# Shaping a minibinder against dihydrofolate reductase

Our starting design was an 82-residue minibinder that lay with its first and third helices against dihydrofolate reductase from Natranaerovirga. Every structure and binding effect here, however plausible, was predicted rather than measured.

The target sequence: MIISHIVAIAKNNVIGKDNDIPWRIPGEQLRFKELTMNNTVIMGRKTYESLGRKLKGRDIIVISKTLEENNNQYRVAHTINKALEMSKGKDEVFIAGGGQLYKDTLHLADKLYITVLDDEIEGTIFYPKIDESQYNVTFEKYVTEAVIPYTYYTYERLNFY

The starting binder: SEEEKEARRQAVLAMDLKSMAAMKDIKAKTNLPVEEKLKILLPIHEEIVIETFREHGVEEIDEDDYEMLVDIALSNARYMLR

Modelled complex:
Amino acid sequence: MIISHIVAIAKNNVIGKDNDIPWRIPGEQLRFKELTMNNTVIMGRKTYESLGRKLKGRDIIVISKTLEENNNQYRVAHTINKALEMSKGKDEVFIAGGGQLYKDTLHLADKLYITVLDDEIEGTIFYPKIDESQYNVTFEKYVTEAVIPYTYYTYERLNFY
Amino acid sequence: SEEEKEARRQAVLAMDLKSMAAMKDIKAKTNLPVEEKLKILLPIHEEIVIETFREHGVEEIDEDDYEMLVDIALSNARYMLR
């Protein structure tokens, strides 16, 4: 099973800010849907609650020690290890944040789907530092014609086999 | 198909640019509170999404994508108008 991160970050590595919606990249939101459709997506409770809309066609697992199950919308796992166990039999599982979940799981990630906005955003939540010696960049696309330019990266962990 | 996916990506890029232009136009032509500007922008953004997808050969847009793209356009307009 491939364990993947999927994240959008600013040039200064910011993911987000409490109760604030930074500049949103429409193309990245479409890409997020395309990559995750019919797949399992694991996220923290705050990230799930911040979505503001249902993620149709995805199998959602929320990491929480206190949230009650809602099998029409999501399943609950108390730990990342349990969420990964619940995802066994899938080809790929996506970790979609927040910042602490990215930090706790980067060492497990086989792939990183990262979108980098070519702008700095004020915020308090950061994506963890990547040891780039452990990954190959297998995809890179600069989108210069966007309102604010951004780059898609895919990192794949060395010795992935 | 991959051709359909590329058409959607190009439509979204065009939609984002047109939505920004519409926001700048309303900002320049009016001295209204942000919430009133957003009320004017909503139907404009809705039309932009439909028109740009049609122009790129995507006659029907998934309702979920439509709602997402309009919401993003308004959210970005609010951010820029602050």

Helix 1 rested on the target's P26, W23 and the stretch from V143 to V147, with binder R9 reaching target E34. Helix 3 also covered target W23 and P26, while acidic residues in and just before it paired with target R24, K33 and R53.

## R9→K

Judged against the starting design, R9→K conferred no change in predicted binding. The arginine's salt bridge to target E34 vanished, and lysine found no lasting partner. Binder V12 and M68 picked up target L30, so the bridge was perhaps dispensable, or its loss offset.

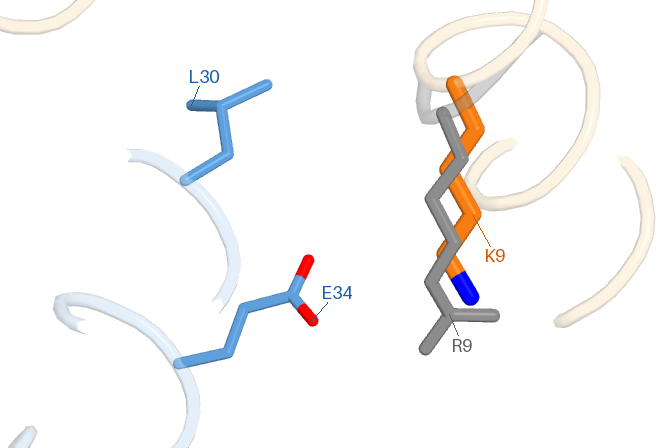
R9→K near target L30 and E34, with the old side chain gray, the new one orange and target residues blue. In every panel, a dashed line is a polar contact in that particular model; the text counts only contacts that most of the models share.

## V12→W/M80→V

With V12→W/M80→V, we had a binder predicted to be poorer than the starting design. Tryptophan extended from target P26 to Q29 and L30, and valine kept methionine's contact with target W23. Binder M15 lost target P26, however. The bulky ring may have crowded the interface, though either substitution could have been responsible.

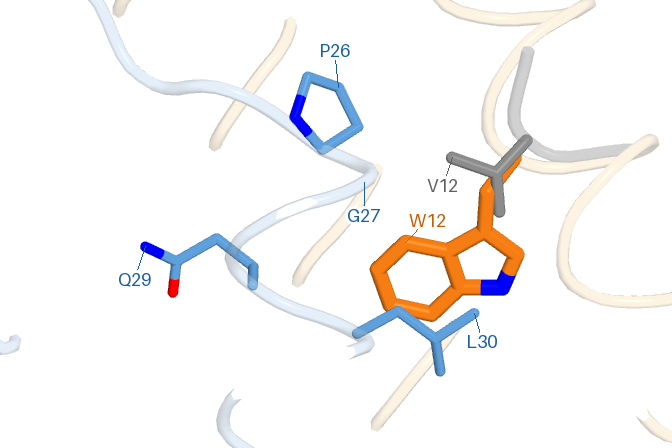
V12→W beside target P26, Q29 and L30.

## R9→K/L17→A

R9→K/L17→A was expected to leave the complex about as stable as before. Lysine again lost target E34, this time sitting near the like charge of target K141, and alanine only grazed target V147, where leucine had packed. Neither original contact appeared essential.

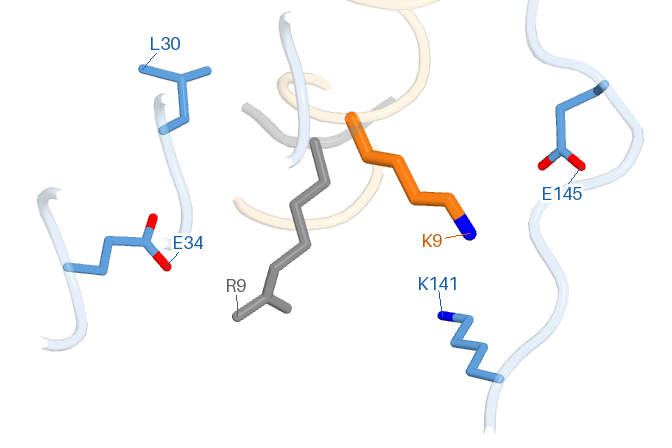
R9→K with target E34 and K141.

## V12→M/N76→E

The V12→M/N76→E variant was predicted to bind far less avidly than the starting design. Methionine spread from target P26 onto G27 and L30. Glutamate formed a salt bridge with target R24 but gave up asparagine's packing and its hydrogen bond to that residue's backbone. An amide can donate to a backbone carbonyl and a carboxylate cannot, which may have mattered, although helix 1 also lost contacts.

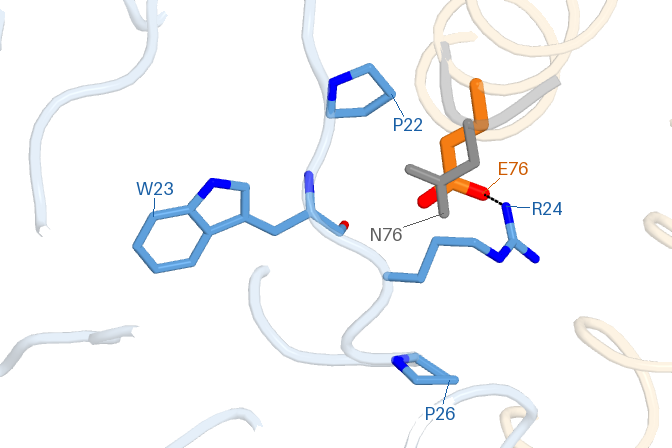
N76→E beside target W23 and R24.

## L13→V/D16→E

Following L13→V/D16→E, the modelled complex was about equally stable. Valine kept target E145 but lost V143 and A146. The longer glutamate added hydrogen bonds to target W23 and the backbone of V147, so gains and losses may have cancelled.

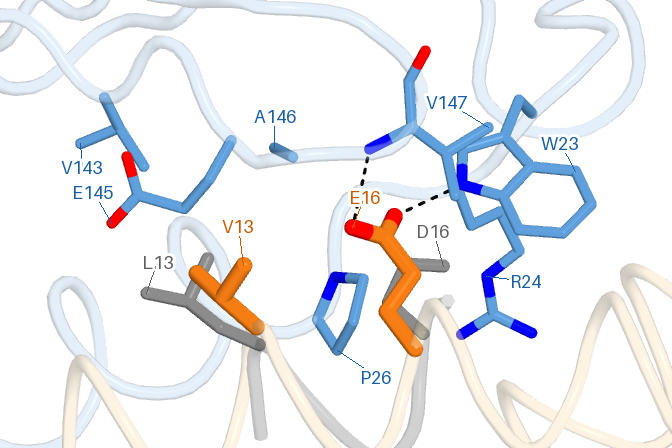
L13→V/D16→E among target W23, V143, E145 and V147.

## S75→H/M80→L

Compared with the starting design, S75→H/M80→L conferred no appreciable change in predicted binding. Serine had scarcely reached the target, whereas histidine hydrogen-bonded to the backbone of target I21 and leaned on R24. Leucine stayed on target W23, but binder D71 lost its bridge to target R24.

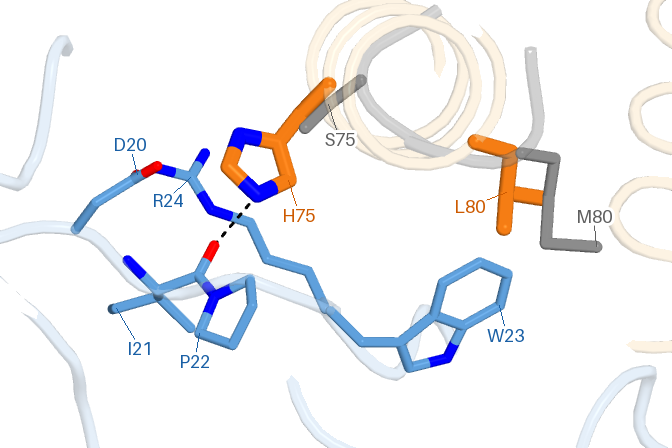
S75→H/M80→L near target I21, W23 and R24.

## D16→E/D64→R

D16→E/D64→R gave a binder computed to be on par with the starting design. Glutamate kept aspartate's packing on target P26 and V147. The charge reversal at 64 traded salt bridges with target K33 and R53 for packing on K56. Perhaps the neighboring acids made that affordable.

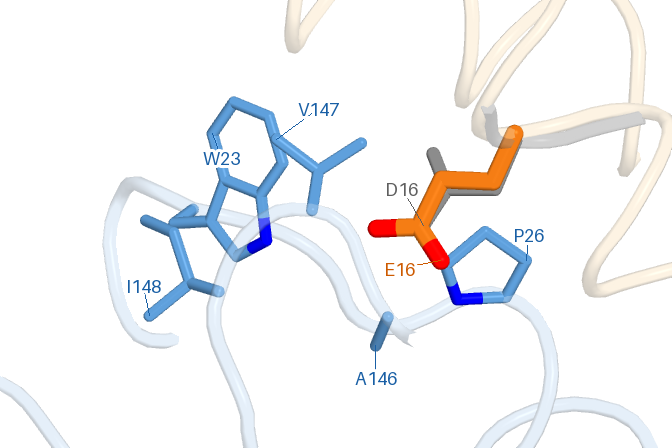
D16→E beside target P26 and V147.

## M15→I

M15→I was expected to strengthen the complex, and it became the best design so far. Methionine had rested on target P26, yet isoleucine made no consistent target contact, while binder V12 gained target L30. Helix 1 may have settled more comfortably, but the contacts alone did not explain the gain.

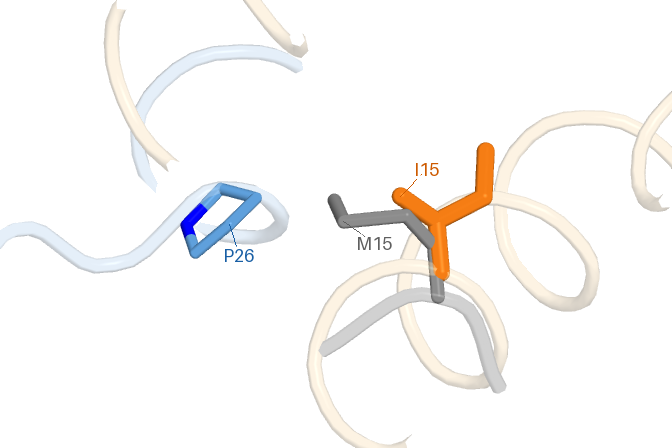
M15→I near target P26.

## D16→E/M20→F

The D16→E/M20→F variant was predicted to bind more avidly than the best design so far, and both substitutions were carried forward. Glutamate added packing on target W23 and A146 and a hydrogen bond to the V147 backbone. Phenylalanine took methionine's place against target W23 and V147, where a rigid aromatic ring plausibly fitted well. D16→E had appeared in two neutral designs, hinting at a role for the ring, but neither substitution was tested alone.

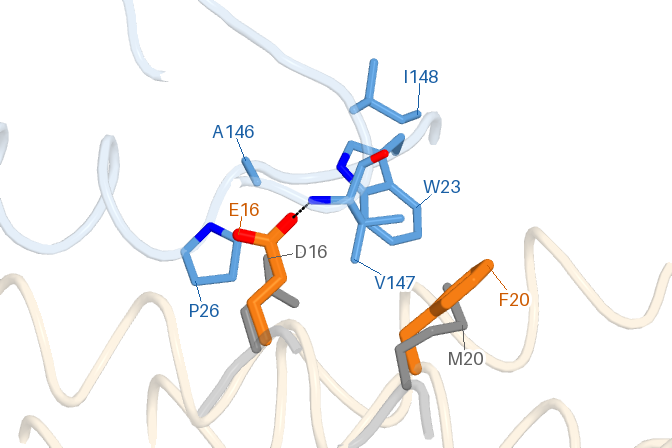
D16→E/M20→F against target W23, P26 and V147.

## E16→R/M80→V

Following E16→R/M80→V, the complex was predicted to be far less stable, and no reliable binding arrangement emerged. Glutamate had nestled among target W23, P26, A146 and V147, while methionine had only brushed W23. A long, positive arginine probably suited that niche badly, although M80→V had also appeared in an earlier setback.

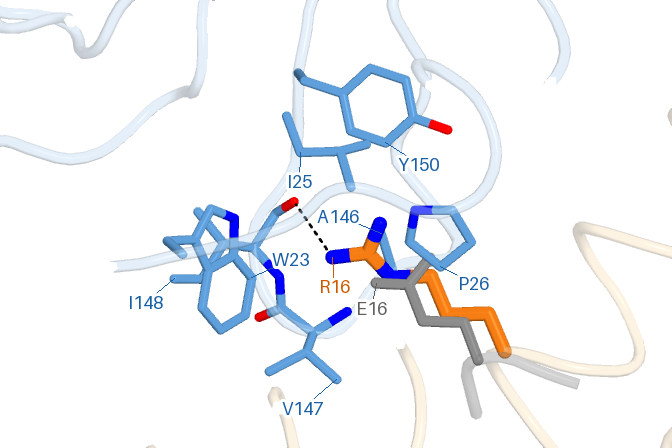
E16→R with target W23, P26 and V147.

## D71→Y

Judged against the best design so far, D71→Y left predicted binding essentially unchanged. Aspartate had by then been only skimming target R24. Tyrosine lay against target R24, G52 and R53, but covering more of this polar surface brought no evident benefit.

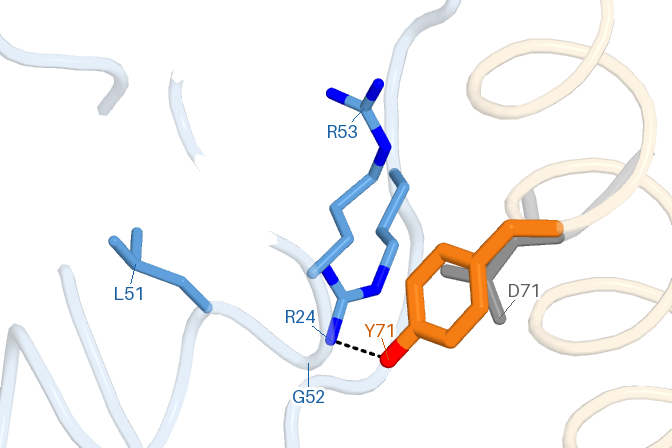
D71→Y beside target R24, G52 and R53.

## E6→Q/R8→F

E6→Q/R8→F was predicted to make a poorer binder than the best design so far. Glutamine dropped a faint contact with target K141, and phenylalanine packed on target L30, which arginine had hardly reached. Binder R9 lost target E34 and binder L13 lost V143. Similar losses had been tolerated before, so the cause remained unclear.

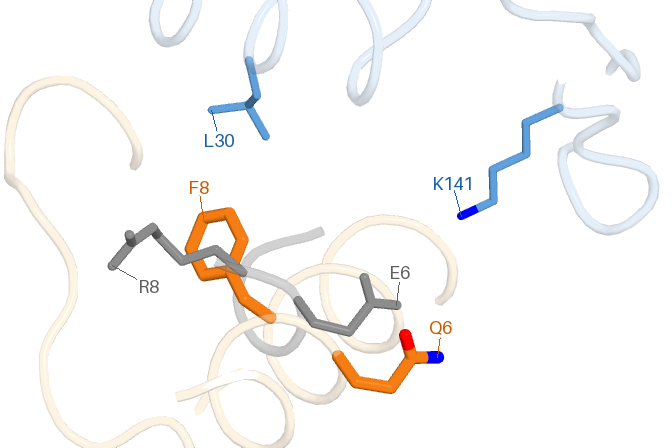
E6→Q/R8→F near target L30 and K141.

## E67→D/S75→H

E67→D/S75→H was expected to leave the complex about as strong as it was. The shorter acid lost a marginal contact with target R53. Histidine packed on target R24 and hydrogen-bonded to the backbones of I21 and P22, again with no net reward.

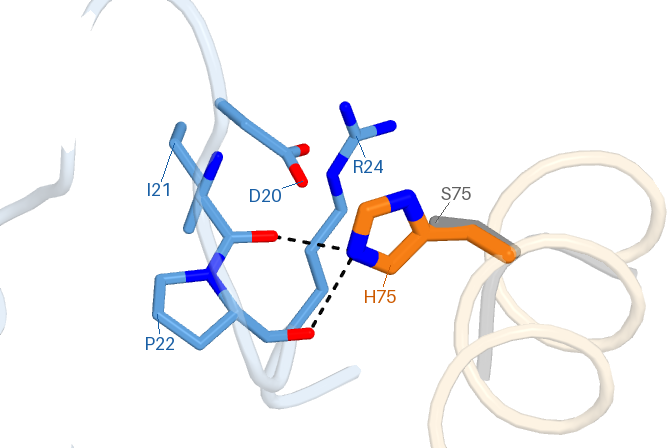
S75→H beside target I21, P22 and R24.

## S19→V/Y79→L

The S19→V/Y79→L variant was predicted to bind more avidly, and it replaced the best design so far. Neither serine nor valine at 19 held a target contact. Leucine kept target W23 but released P22, which tyrosine had also touched. Elsewhere, binder D71 gained a bridge to target R53, and target E145 passed from binder L13 to L17. The helices may have reseated, though we could not credit either substitution separately.

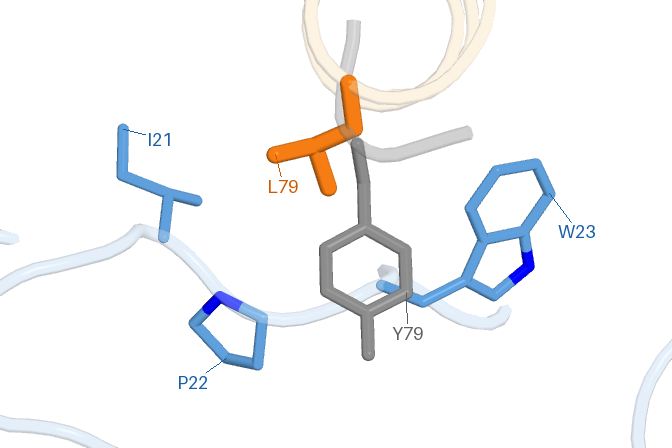
Y79→L beside target P22 and W23.

## M68→Y

Following M68→Y, the modelled complex was far less stable than with the best design so far. Methionine had spanned target Q29, L30 and R53, whereas tyrosine kept only R53. A flexible chain could apparently follow this surface where a stiff ring could not.

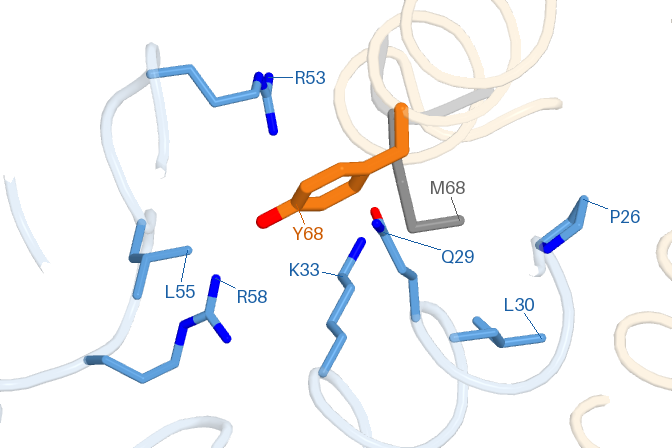
M68→Y among target Q29, L30 and R53.

## K5→L

Against the best design so far, K5→L conferred no real change in predicted binding. Lysine and leucine both merely grazed target E34, suggesting that the charge contributed little at this edge.

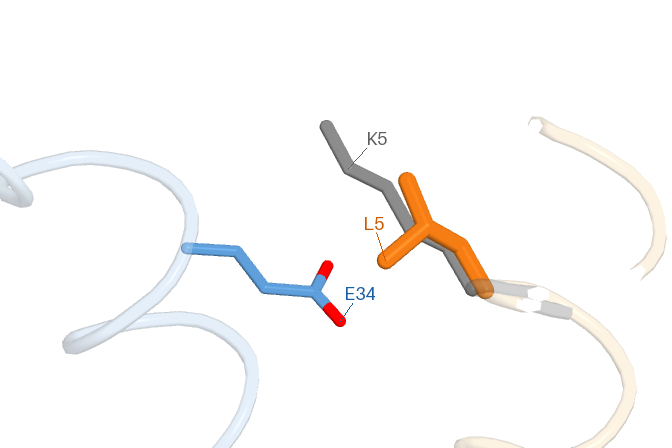
K5→L near target E34.

## V12→G/L17→M

With V12→G/L17→M, we had a binder expected to be far poorer than the best design so far. Glycine all but abandoned target P26 and L30, while methionine preserved leucine's contacts with target E145, A146 and V147. Binder E16 also lost its bond to the target backbone. Glycine was the likelier cause, since it removes packing and tends to loosen helices, though it was not tested alone.

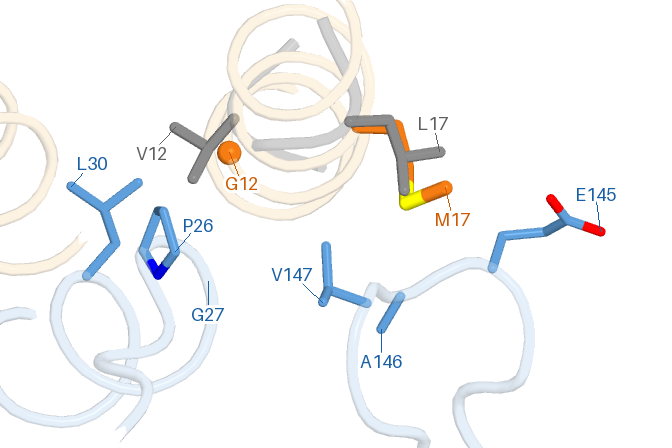
V12→G/L17→M with target P26, L30 and V147.

## K5→M/D62→N

K5→M/D62→N was expected to leave the stability of the complex about the same. Methionine packed on target E34, while neutral asparagine gave up the salt bridge to target K33. Binder D64 and D65 also paired with that lysine, perhaps making one acid redundant.

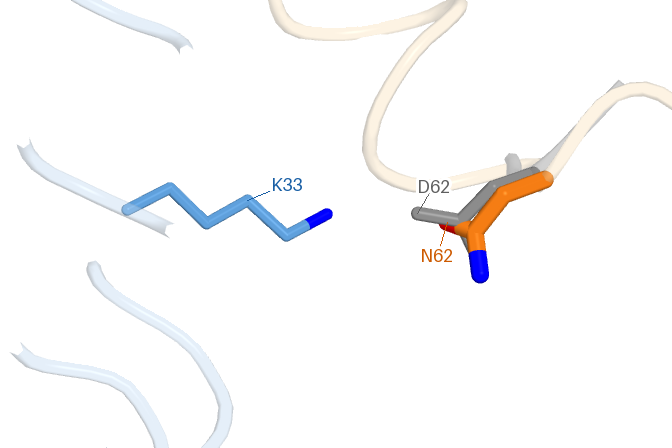
D62→N beside target K33.

## What this target wants

The best design overall carried M15→I/D16→E/S19→V/M20→F/Y79→L. It was predicted to bind far better than the start, with a confidently modelled interface.

Its sequence: SEEEKEARRQAVLAIELKVFAAMKDIKAKTNLPVEEKLKILLPIHEEIVIETFREHGVEEIDEDDYEMLVDIALSNARLMLR

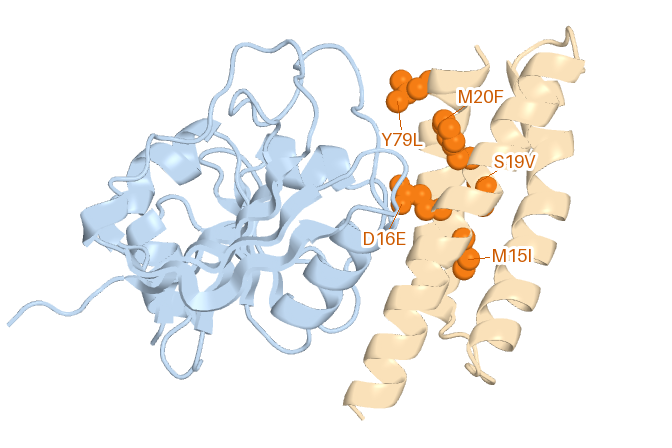
The final complex, with the target pale blue, the binder pale orange and side chains that differ from the start as orange spheres.

The predictions favored close, mostly nonpolar packing around target W23, P26, L30 and V147. On the binder, that meant a compact valine at 12, phenylalanine at 20, flexible methionine at 68 and leucine at 79, alongside I72, which was never varied. Polar side chains at 16 and 76, glutamate and asparagine, bonded to the target backbone. Isoleucine at 15 helped without direct contact, and valine at 19 accompanied a gain. Acids in and just before helix 3 complemented target K33, R53 and K56, though individual salt bridges often seemed expendable.

The clearest thing to avoid was tyrosine at 68. With less certainty, because they came in pairs, the predictions also disfavored glycine or large side chains at 12, arginine at 16, glutamate at 76, valine at 80 and E6→Q/R8→F. Extra contacts at the rim, from positions 5, 71 or 75, brought no predicted gain.